Interviewer: What are the two sequences?

Designer: The target is a helix-turn-helix protein from Eubacteriales, possibly a single domain of it: MTREEKAKKLAKLLEYERLKRGMTQQEFSELLGIPRSSVTSYLLGNTLPGAKKIKIISQKLNLDIPKLLIE

Interviewer: The binder is a nanobody, numbered sequentially rather than by an antibody scheme, and it starts as: EVQLVESGGGLVQPGGSLRLSCTASGMISSIHAVGWYRQAPGNQRELAATIFRDGFAMYADSVKGRFTISRDKNTVYLQMNSLKPEDTAVYYCHLSAYDRGGNDIQYWGQGTQVTVSS

Co-folded model of the target and the binder:
């Protein structure tokens, strides 16, 4: 899976979690502790967060993001 | 301006099936996701299923394996099999689109009643 494909898949996973929680993009960025502009870029599938941020996101959402990306 | 029209709700016995349809009218460029939420009396609205622009689908655990979401052009379908009384709810079609600034624009249907009762 290419970096671009991972970014697009992560965007869908994150958007699903945001929508499931009924959150705006701003509220979701506050949940993750990540700046709004970075979260918007992740939700659009434009950038892939680094490993440290993926770990933070996984912890905040209580999901195994690395595993979900390969399924 | 996008308008969503749902259909396919009704009364069905436990174990039965229904197929919900949601047709979007208007400009639907920049669609990010289309999905179905449901709300039973006295409960919060919950996300049941979502399908993204590329056809990737995600489901709530409570419906996984029983519901299938699909899209054909401007129409999104929710095939609901092995229905249970706890699936009784008003089902709302929901469309998420992004504007040029990357902000989420959401559209909602008026809802269609699904009742599962013997």
């Amino acid at each position: 899976m290419t970096r671009e494909e991972k970014a697009k898949k992560l965007a869908k996973l994150l958007e699903y979690e945001r929508l499931k929680r009924g959150m705006t993009q701003q509220e979701f960025s506050e949940l993750l502790g990540i700046p709004r502009s970075s979260v918007t870029s992740y939700l659009l599938g434009n950038t892939l967060p680094g490993a440290k941020k993926i770990k933070i996101i996984s912890q905040k959402l209580n999901l195994d993001i690395p595993k979900l990306l390969i399924e | 301006e996008v308008q969503l029209v749902e259909s396919g709700g009704g009364l069905v016995q436990p174990g039965g099936s229904l197929r919900l349809s949601c047709t979007a009218s208007g400009m639907i460029s920049s669609i990010h996701a289309v999905g179905w939420y449901r709300q039973a009396p006295g409960n919060q609205r919950e996300l049941a299923a979502t399908i993204f622009r590329d056809g990737f689908a995600m489901y709530a655990d409570s419906v996984k394996g029983r519901f299938t979401i699909s899209r054909d052009k401007n129409t999104v379908y929710l095939q609901m099999n092995s229905l249970k009384p706890e699936d009784t709810a008003v089902y709302y079609c929901h469309l998420s689109a992004y504007d040029r600034g990357g902000n989420d624009i959401q559209y909602w249907g008026q809802g269609t009643q699904v009742t599962v009762s013997s």

Where does it sit?

Designer: On a mostly helical face. The binder's CDR2 and nearby framework cover the target's K12, E15, Y16, L19 and K20. H32 in CDR1 meets target E15, while CDR3 reaches target E15, R18, Q25, R36 and L44. All the structures and binding effects here are calculated, and only experiments could confirm them.

Interviewer: What does the replacement N103D do in CDR3?

Designer: Predicted binding is essentially unchanged. The binder's asparagine hydrogen-bonds to target R36, and aspartate turns that into a salt bridge. The charges match, but the cost of taking them out of water may cancel the benefit. The starting design remains the reference.

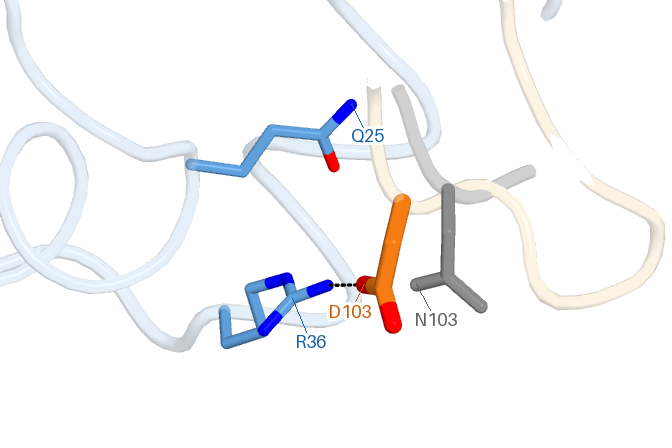
N103D near target Q25 and R36, with the old side chain gray, the new one orange and the target's residues blue. Throughout, dashed lines are the polar contacts of just the one model drawn; only those that persist from model to model count as bonds in the text.

Interviewer: How about F52Y with D54E, both in CDR2?

Designer: That variant comes out far behind in the prediction. In the reference, binder F52 lies against target K12 and E15, and binder D54 forms a salt bridge with K12. The replacements add a hydroxyl and lengthen the acid, but the variant has no reliable placement on the target, so I can't say which does the damage.

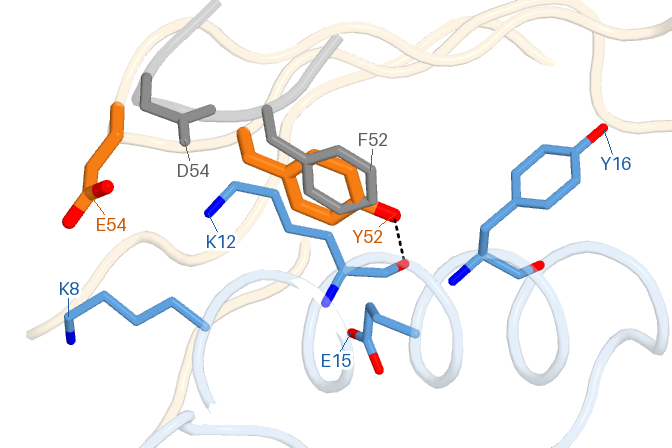
F52Y and D54E with target K8, K12, E15 and Y16.

Interviewer: And F52H together with Y98F in CDR3?

Designer: Predicted binding is reduced. Binder Y98 normally hydrogen-bonds to target E15 and rests against L44. Phenylalanine lacks its hydroxyl, while histidine puts a smaller, more polar ring at 52. Either could matter, but the modelled complex is too uncertain to show new contacts.

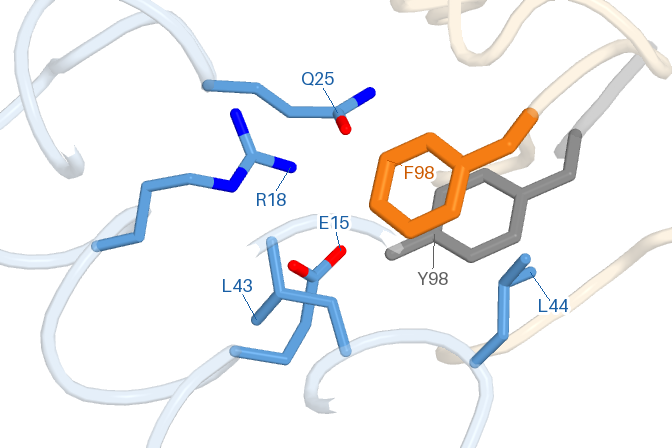
Y98F beside target E15, R18, Q25, L43 and L44.

Interviewer: What happens with G102T in CDR3?

Designer: The prediction stays about level. The binder's glycine makes a backbone hydrogen bond to target Q25, whereas threonine only grazes Q25 and R36. Binder N103 also loses its bond to R36, which suggests these links are individually dispensable. The reference stays.

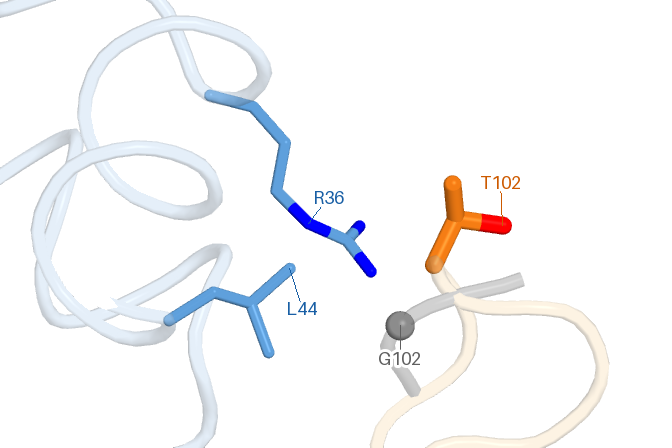
G102T with target R36 and L44.

Interviewer: What about D54Q and M58F in CDR2?

Designer: Predicted binding is sharply reduced. Glutamine removes the charge that pairs with target K12, and a rigid ring replaces the flexible methionine lying on target Y16. Lost attraction and crowding are both plausible, but without a trustworthy arrangement of the complex I can't separate them.

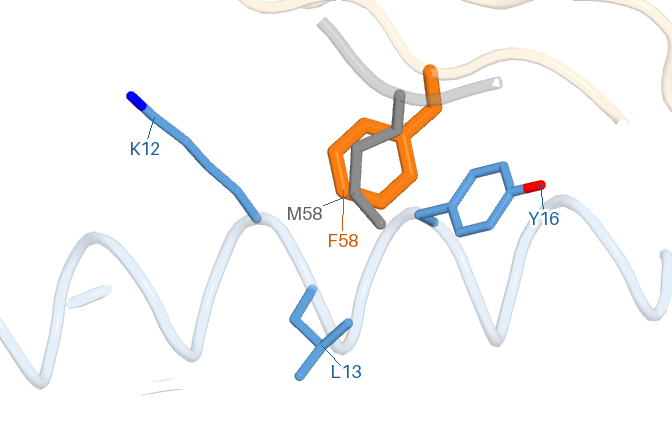
M58F near target K12, L13 and Y16.

Interviewer: How does F56N fare, also in CDR2?

Designer: It comes out behind in the prediction. Both residues touch target K12, and binder Y98 even gains a hydrogen bond to target Q25. Lysine has a long hydrocarbon stem beneath its charge, and a phenyl ring probably covers it better than a small amide does.

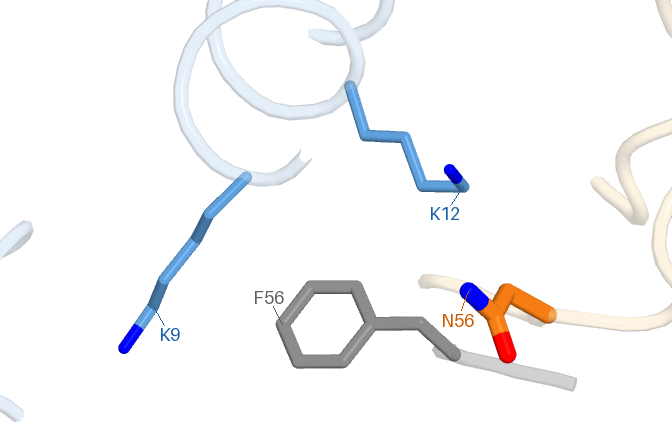
F56N alongside target K9 and K12.

Interviewer: What do A97G and Q106F do in CDR3?

Designer: Predicted binding is improved, and this variant becomes the reference. Binder Q106 only brushes target R18 and L19, whereas phenylalanine settles against L19, a natural hydrophobic partner. Position 97 has no lasting target contact either way, though glycine may let the loop adjust. Binder Y98 gains a hydrogen bond to target R18 and contact with Q25, and binder D104 bonds to Q25's backbone, while N103 releases target R36. The credit belongs to the pair, since neither replacement appears alone.

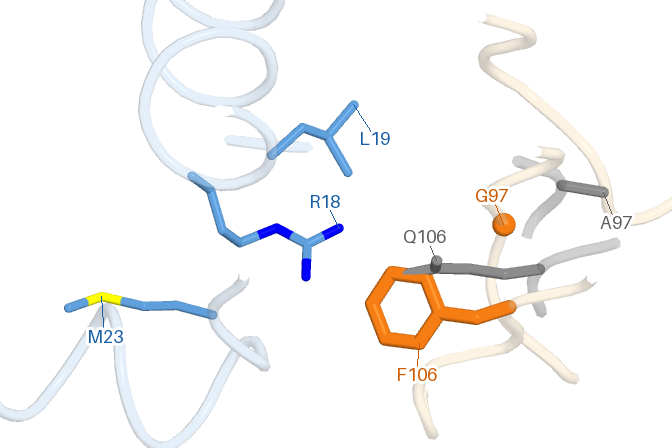
Q106F and A97G with target R18, L19 and M23.

Interviewer: On that reference, what about F52Y with Y98K?

Designer: The variant falls far behind in the prediction. Binder Y98 now hydrogen-bonds to target E15 and R18 and lies against Q25 and L44. Lysine gives up the ring and could bring a positive charge near R18. That is only a possibility, because position 52 changes too and no dependable binding geometry emerges.

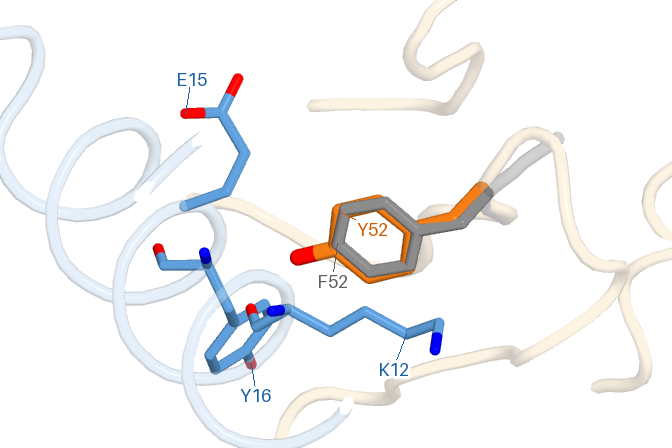
F52Y, with the variant laid onto the earlier design's pose, near target K12, E15 and Y16.

Interviewer: And F52Q with F56E?

Designer: Predicted binding is greatly reduced. Binder E56 keeps contact with target K12 and adds a salt bridge, but Q52 touches only E15. Binder Y98 loses its bonds to target E15 and R18, and H32 stops resting on E15. New contacts form with target L19 and Q25, yet neither they nor the salt bridge seem to make up for removing both rings from K12.

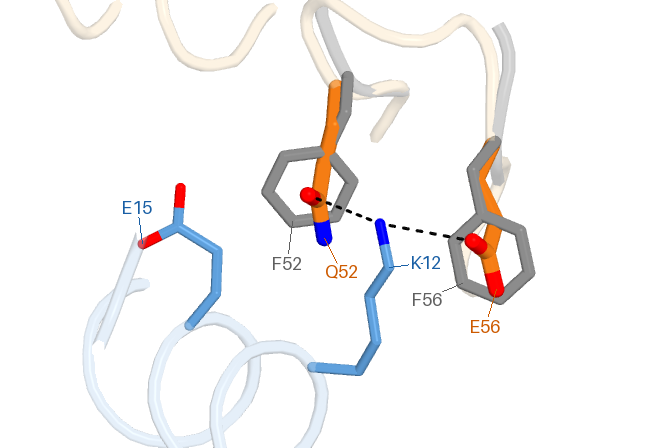
F52Q and F56E by target K12 and E15, with the old binder laid onto the new pose.

Interviewer: What comes of D54W with Y98L?

Designer: This one ends up far behind in the prediction. The binder shifts on the target. Its W54 lies against target L44 instead of pairing with K12, and L98 only skims target R36. Binder H32 leaves target E15 for Q25, while binder T50 and F52 take over from L47 on target L19. The new hydrophobic contacts apparently don't replace the original polar network.

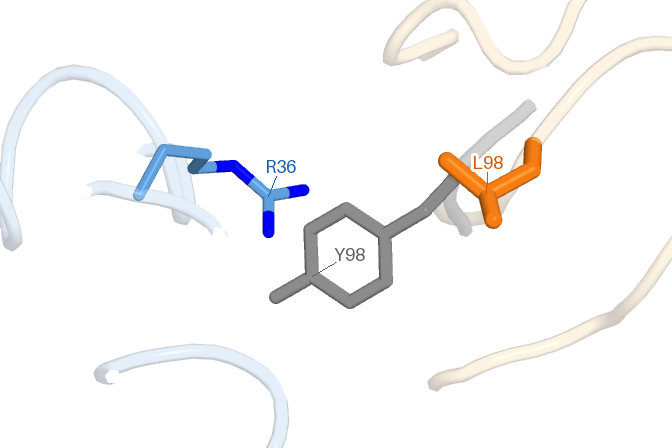
Y98L near target R36, with the old binder laid onto the new pose.

Interviewer: How about F52W with Y98Q?

Designer: There is a reduction in predicted binding. Tryptophan keeps the contacts with target K12 and E15 and extends to Y16. Glutamine still touches target Q25 and L44 but lacks tyrosine's bonds to E15 and R18. Either replacement could be responsible, so the wider reach of the larger ring can't be counted as a benefit.

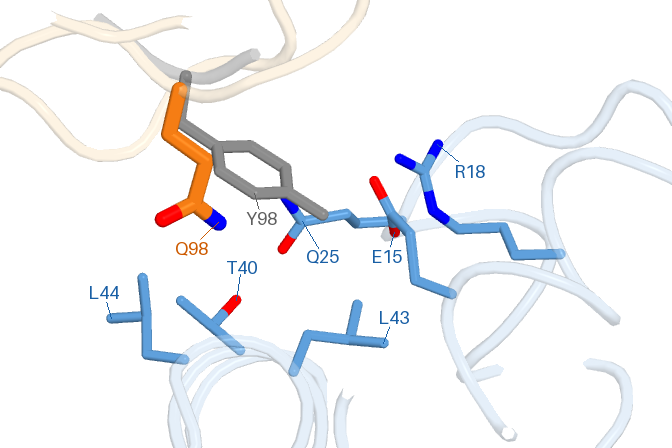
Y98Q among target E15, R18, Q25, T40, L43 and L44.

Interviewer: What about N103Y and D104L in CDR3?

Designer: Predicted binding is strongly reduced. Binder N103 is only lightly engaged in this reference, but D104 forms a salt bridge with target R18, touches T24, and hydrogen-bonds to Q25's side chain and backbone. Leucine's side chain can make none of those polar links, which makes it the likelier cause. The variant's position is unresolved, though, and tyrosine may contribute.

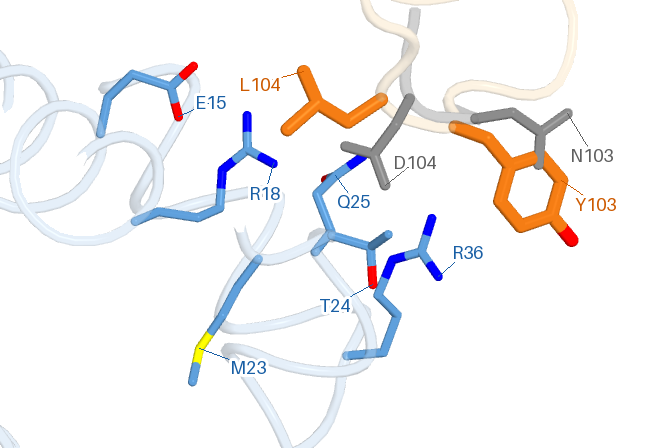
D104L and N103Y, with the variant laid onto the earlier design's pose, near target R18, T24, Q25 and R36.

Interviewer: And D54F with D104E?

Designer: The pair comes out behind in the prediction. Binder F54 cannot form the salt bridge to target K12 and only grazes A11 and L44. Binder E104 stays by target T24 and Q25 and reaches the backbone of Q26, but pairs with R36 instead of R18. The binder shifts, and its H32 and Y98 lose their bonds to target E15. Keeping an acid at 104 doesn't preserve the network here, although F54 may be what moves it.

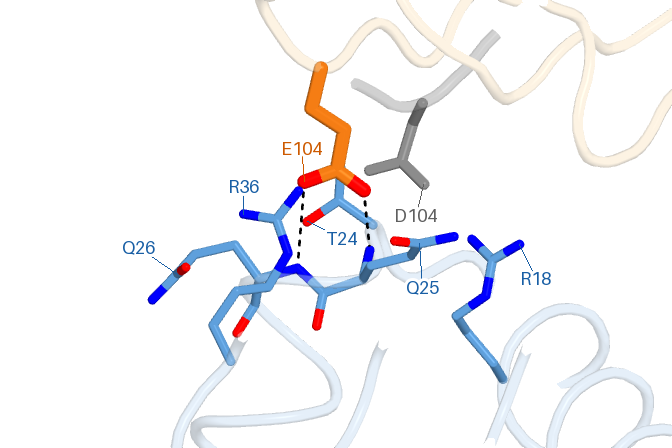
D104E with target R18, T24, Q25, Q26 and R36.

Interviewer: What happens with S96Y and Y98T in CDR3?

Designer: The prediction puts this variant well behind, by a large margin. Binder S96 hydrogen-bonds to target E15. Tyrosine keeps that bond, adds another to R18, and lies against E15 and L19. But T98 makes no sustained contact, binder H32 loses target E15, and binder G102 loses target Q25. A ring at 96 doesn't seem to stand in for the ring at 98, and it may displace its neighbors.

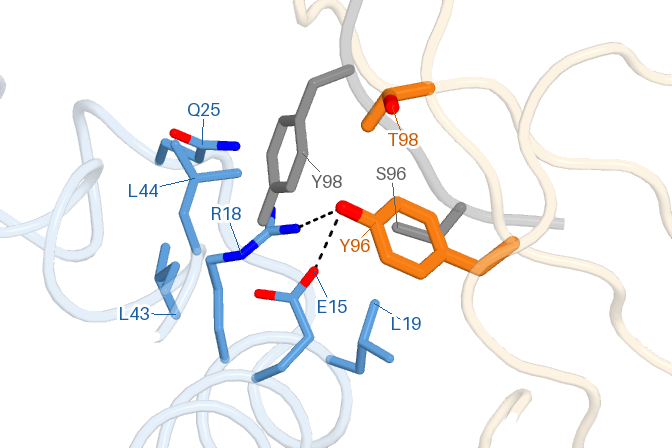
S96Y and Y98T with target E15, R18, L19, Q25, L43 and L44.

Interviewer: What does F52Y do alone?

Designer: Predicted binding is reduced. Tyrosine still lies against target K12 and E15 and adds hydrogen bonding to the backbone of K12 and Y16, so the contacts don't explain the loss. Burying the hydroxyl may cost more than it returns. This replacement could account for part of the loss in the earlier pairs containing it.

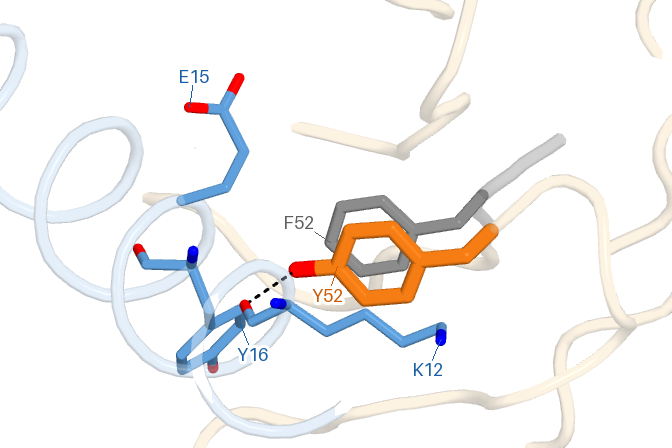
F52Y beside target K12, E15 and Y16.

Interviewer: And Y98H alone?

Designer: Predicted binding is about unchanged. Histidine gives up the bonds to target E15 and R18, forms one to Q25, and stays against L44. So tyrosine's particular bonds look replaceable, at least by a polar ring that keeps other contacts. The reference retains Y98.

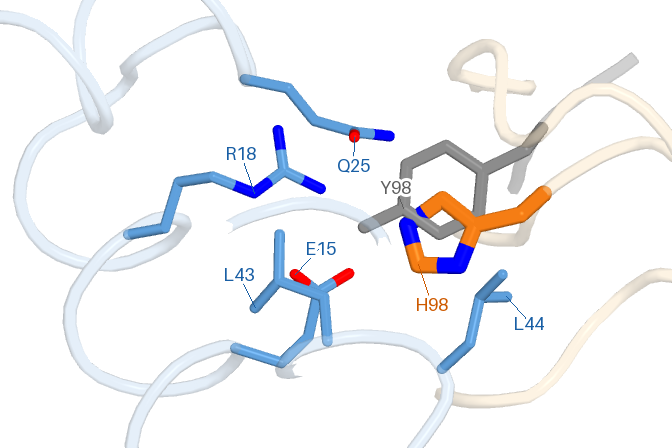
Y98H with target E15, R18, Q25, L43 and L44.

Interviewer: What about M58L?

Designer: It comes out ahead in the prediction and becomes the reference. Methionine and leucine both lie against target L13 and Y16, so no new partner explains the gain. Leucine is branched and less flexible, and may fit that hydrophobic patch while giving up less freedom of movement.

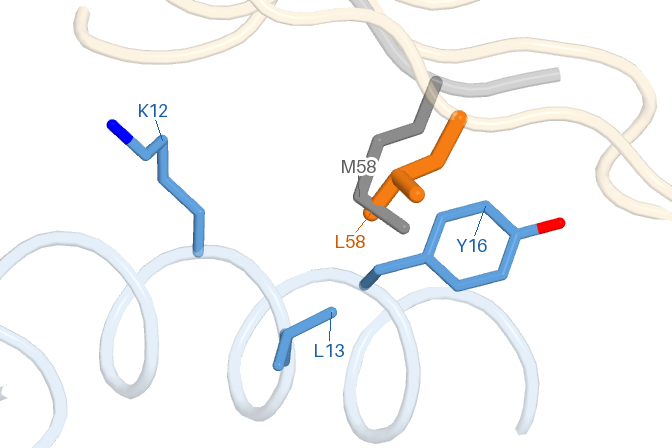
M58L near target K12, L13 and Y16.

Interviewer: And H32R in CDR1 with Y59M in CDR2?

Designer: Predicted binding is improved, so both replacements are kept. Arginine stays against target E15 without histidine's hydrogen bond, and sits near the like charge of R18. Position 59 bonds to target Y16 through the backbone, which methionine preserves. Binder Y98 loses its bonds to target E15 and R18 and its contact with Q25. These contacts don't account for the gain. Attraction between arginine and E15 might help, but neither replacement is isolated.

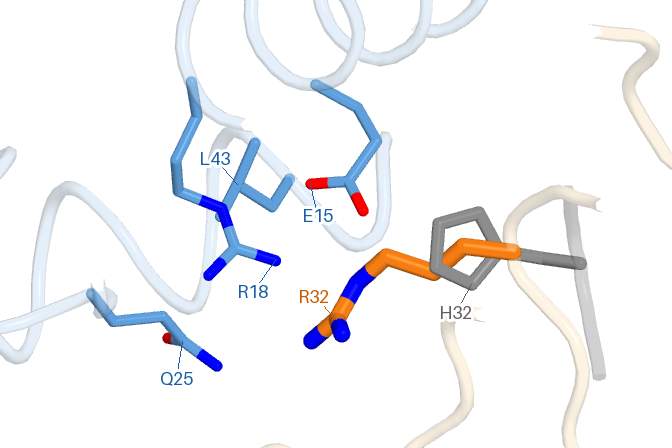
H32R with target E15, R18, Q25 and L43.

Interviewer: Which design is best overall?

Designer: That one, carrying H32R, M58L, Y59M, A97G and Q106F. It comes out far ahead of the start in the prediction, with a confidently modelled interface, and its sequence is: EVQLVESGGGLVQPGGSLRLSCTASGMISSIRAVGWYRQAPGNQRELAATIFRDGFALMADSVKGRFTISRDKNTVYLQMNSLKPEDTAVYYCHLSGYDRGGNDIFYWGQGTQVTVSS

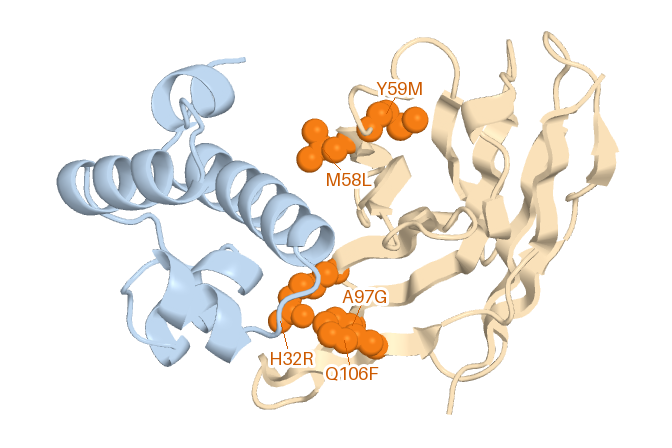
The whole final complex, with the target pale blue, the binder pale orange and the side chains that differ from the start as orange spheres.

Interviewer: So what does this target want from a binder?

Designer: Around target K12, the predictions favor phenylalanines at binder 52 and 56, with aspartate at 54 for the salt bridge. At target Y16, they favor leucine at 58, supported by L47, T50 and backbone hydrogen bonds from 59 and 60. Binder L47 also covers target L19 and K20, and Y37 bonds to L19's backbone.

On the CDR3 side, they favor aspartate at 104 for target R18 and Q25, serine at 96 for target E15, and tyrosine or histidine at 98 against target L44. Positions 102 and 103 tolerate modest changes. G97 with F106, and R32 with M59, are favored as pairs, although F106's contact with target L19 isn't evident in the final model.

They disfavor tyrosine at 52 and asparagine at 56. Variants that replace D54 or D104, or remove the ring at 98, also fall behind in predicted binding, though always with a second replacement present. Avoid trading away ring packing for an extra polar link, since a new hydrogen bond or salt bridge doesn't by itself mean better predicted binding here.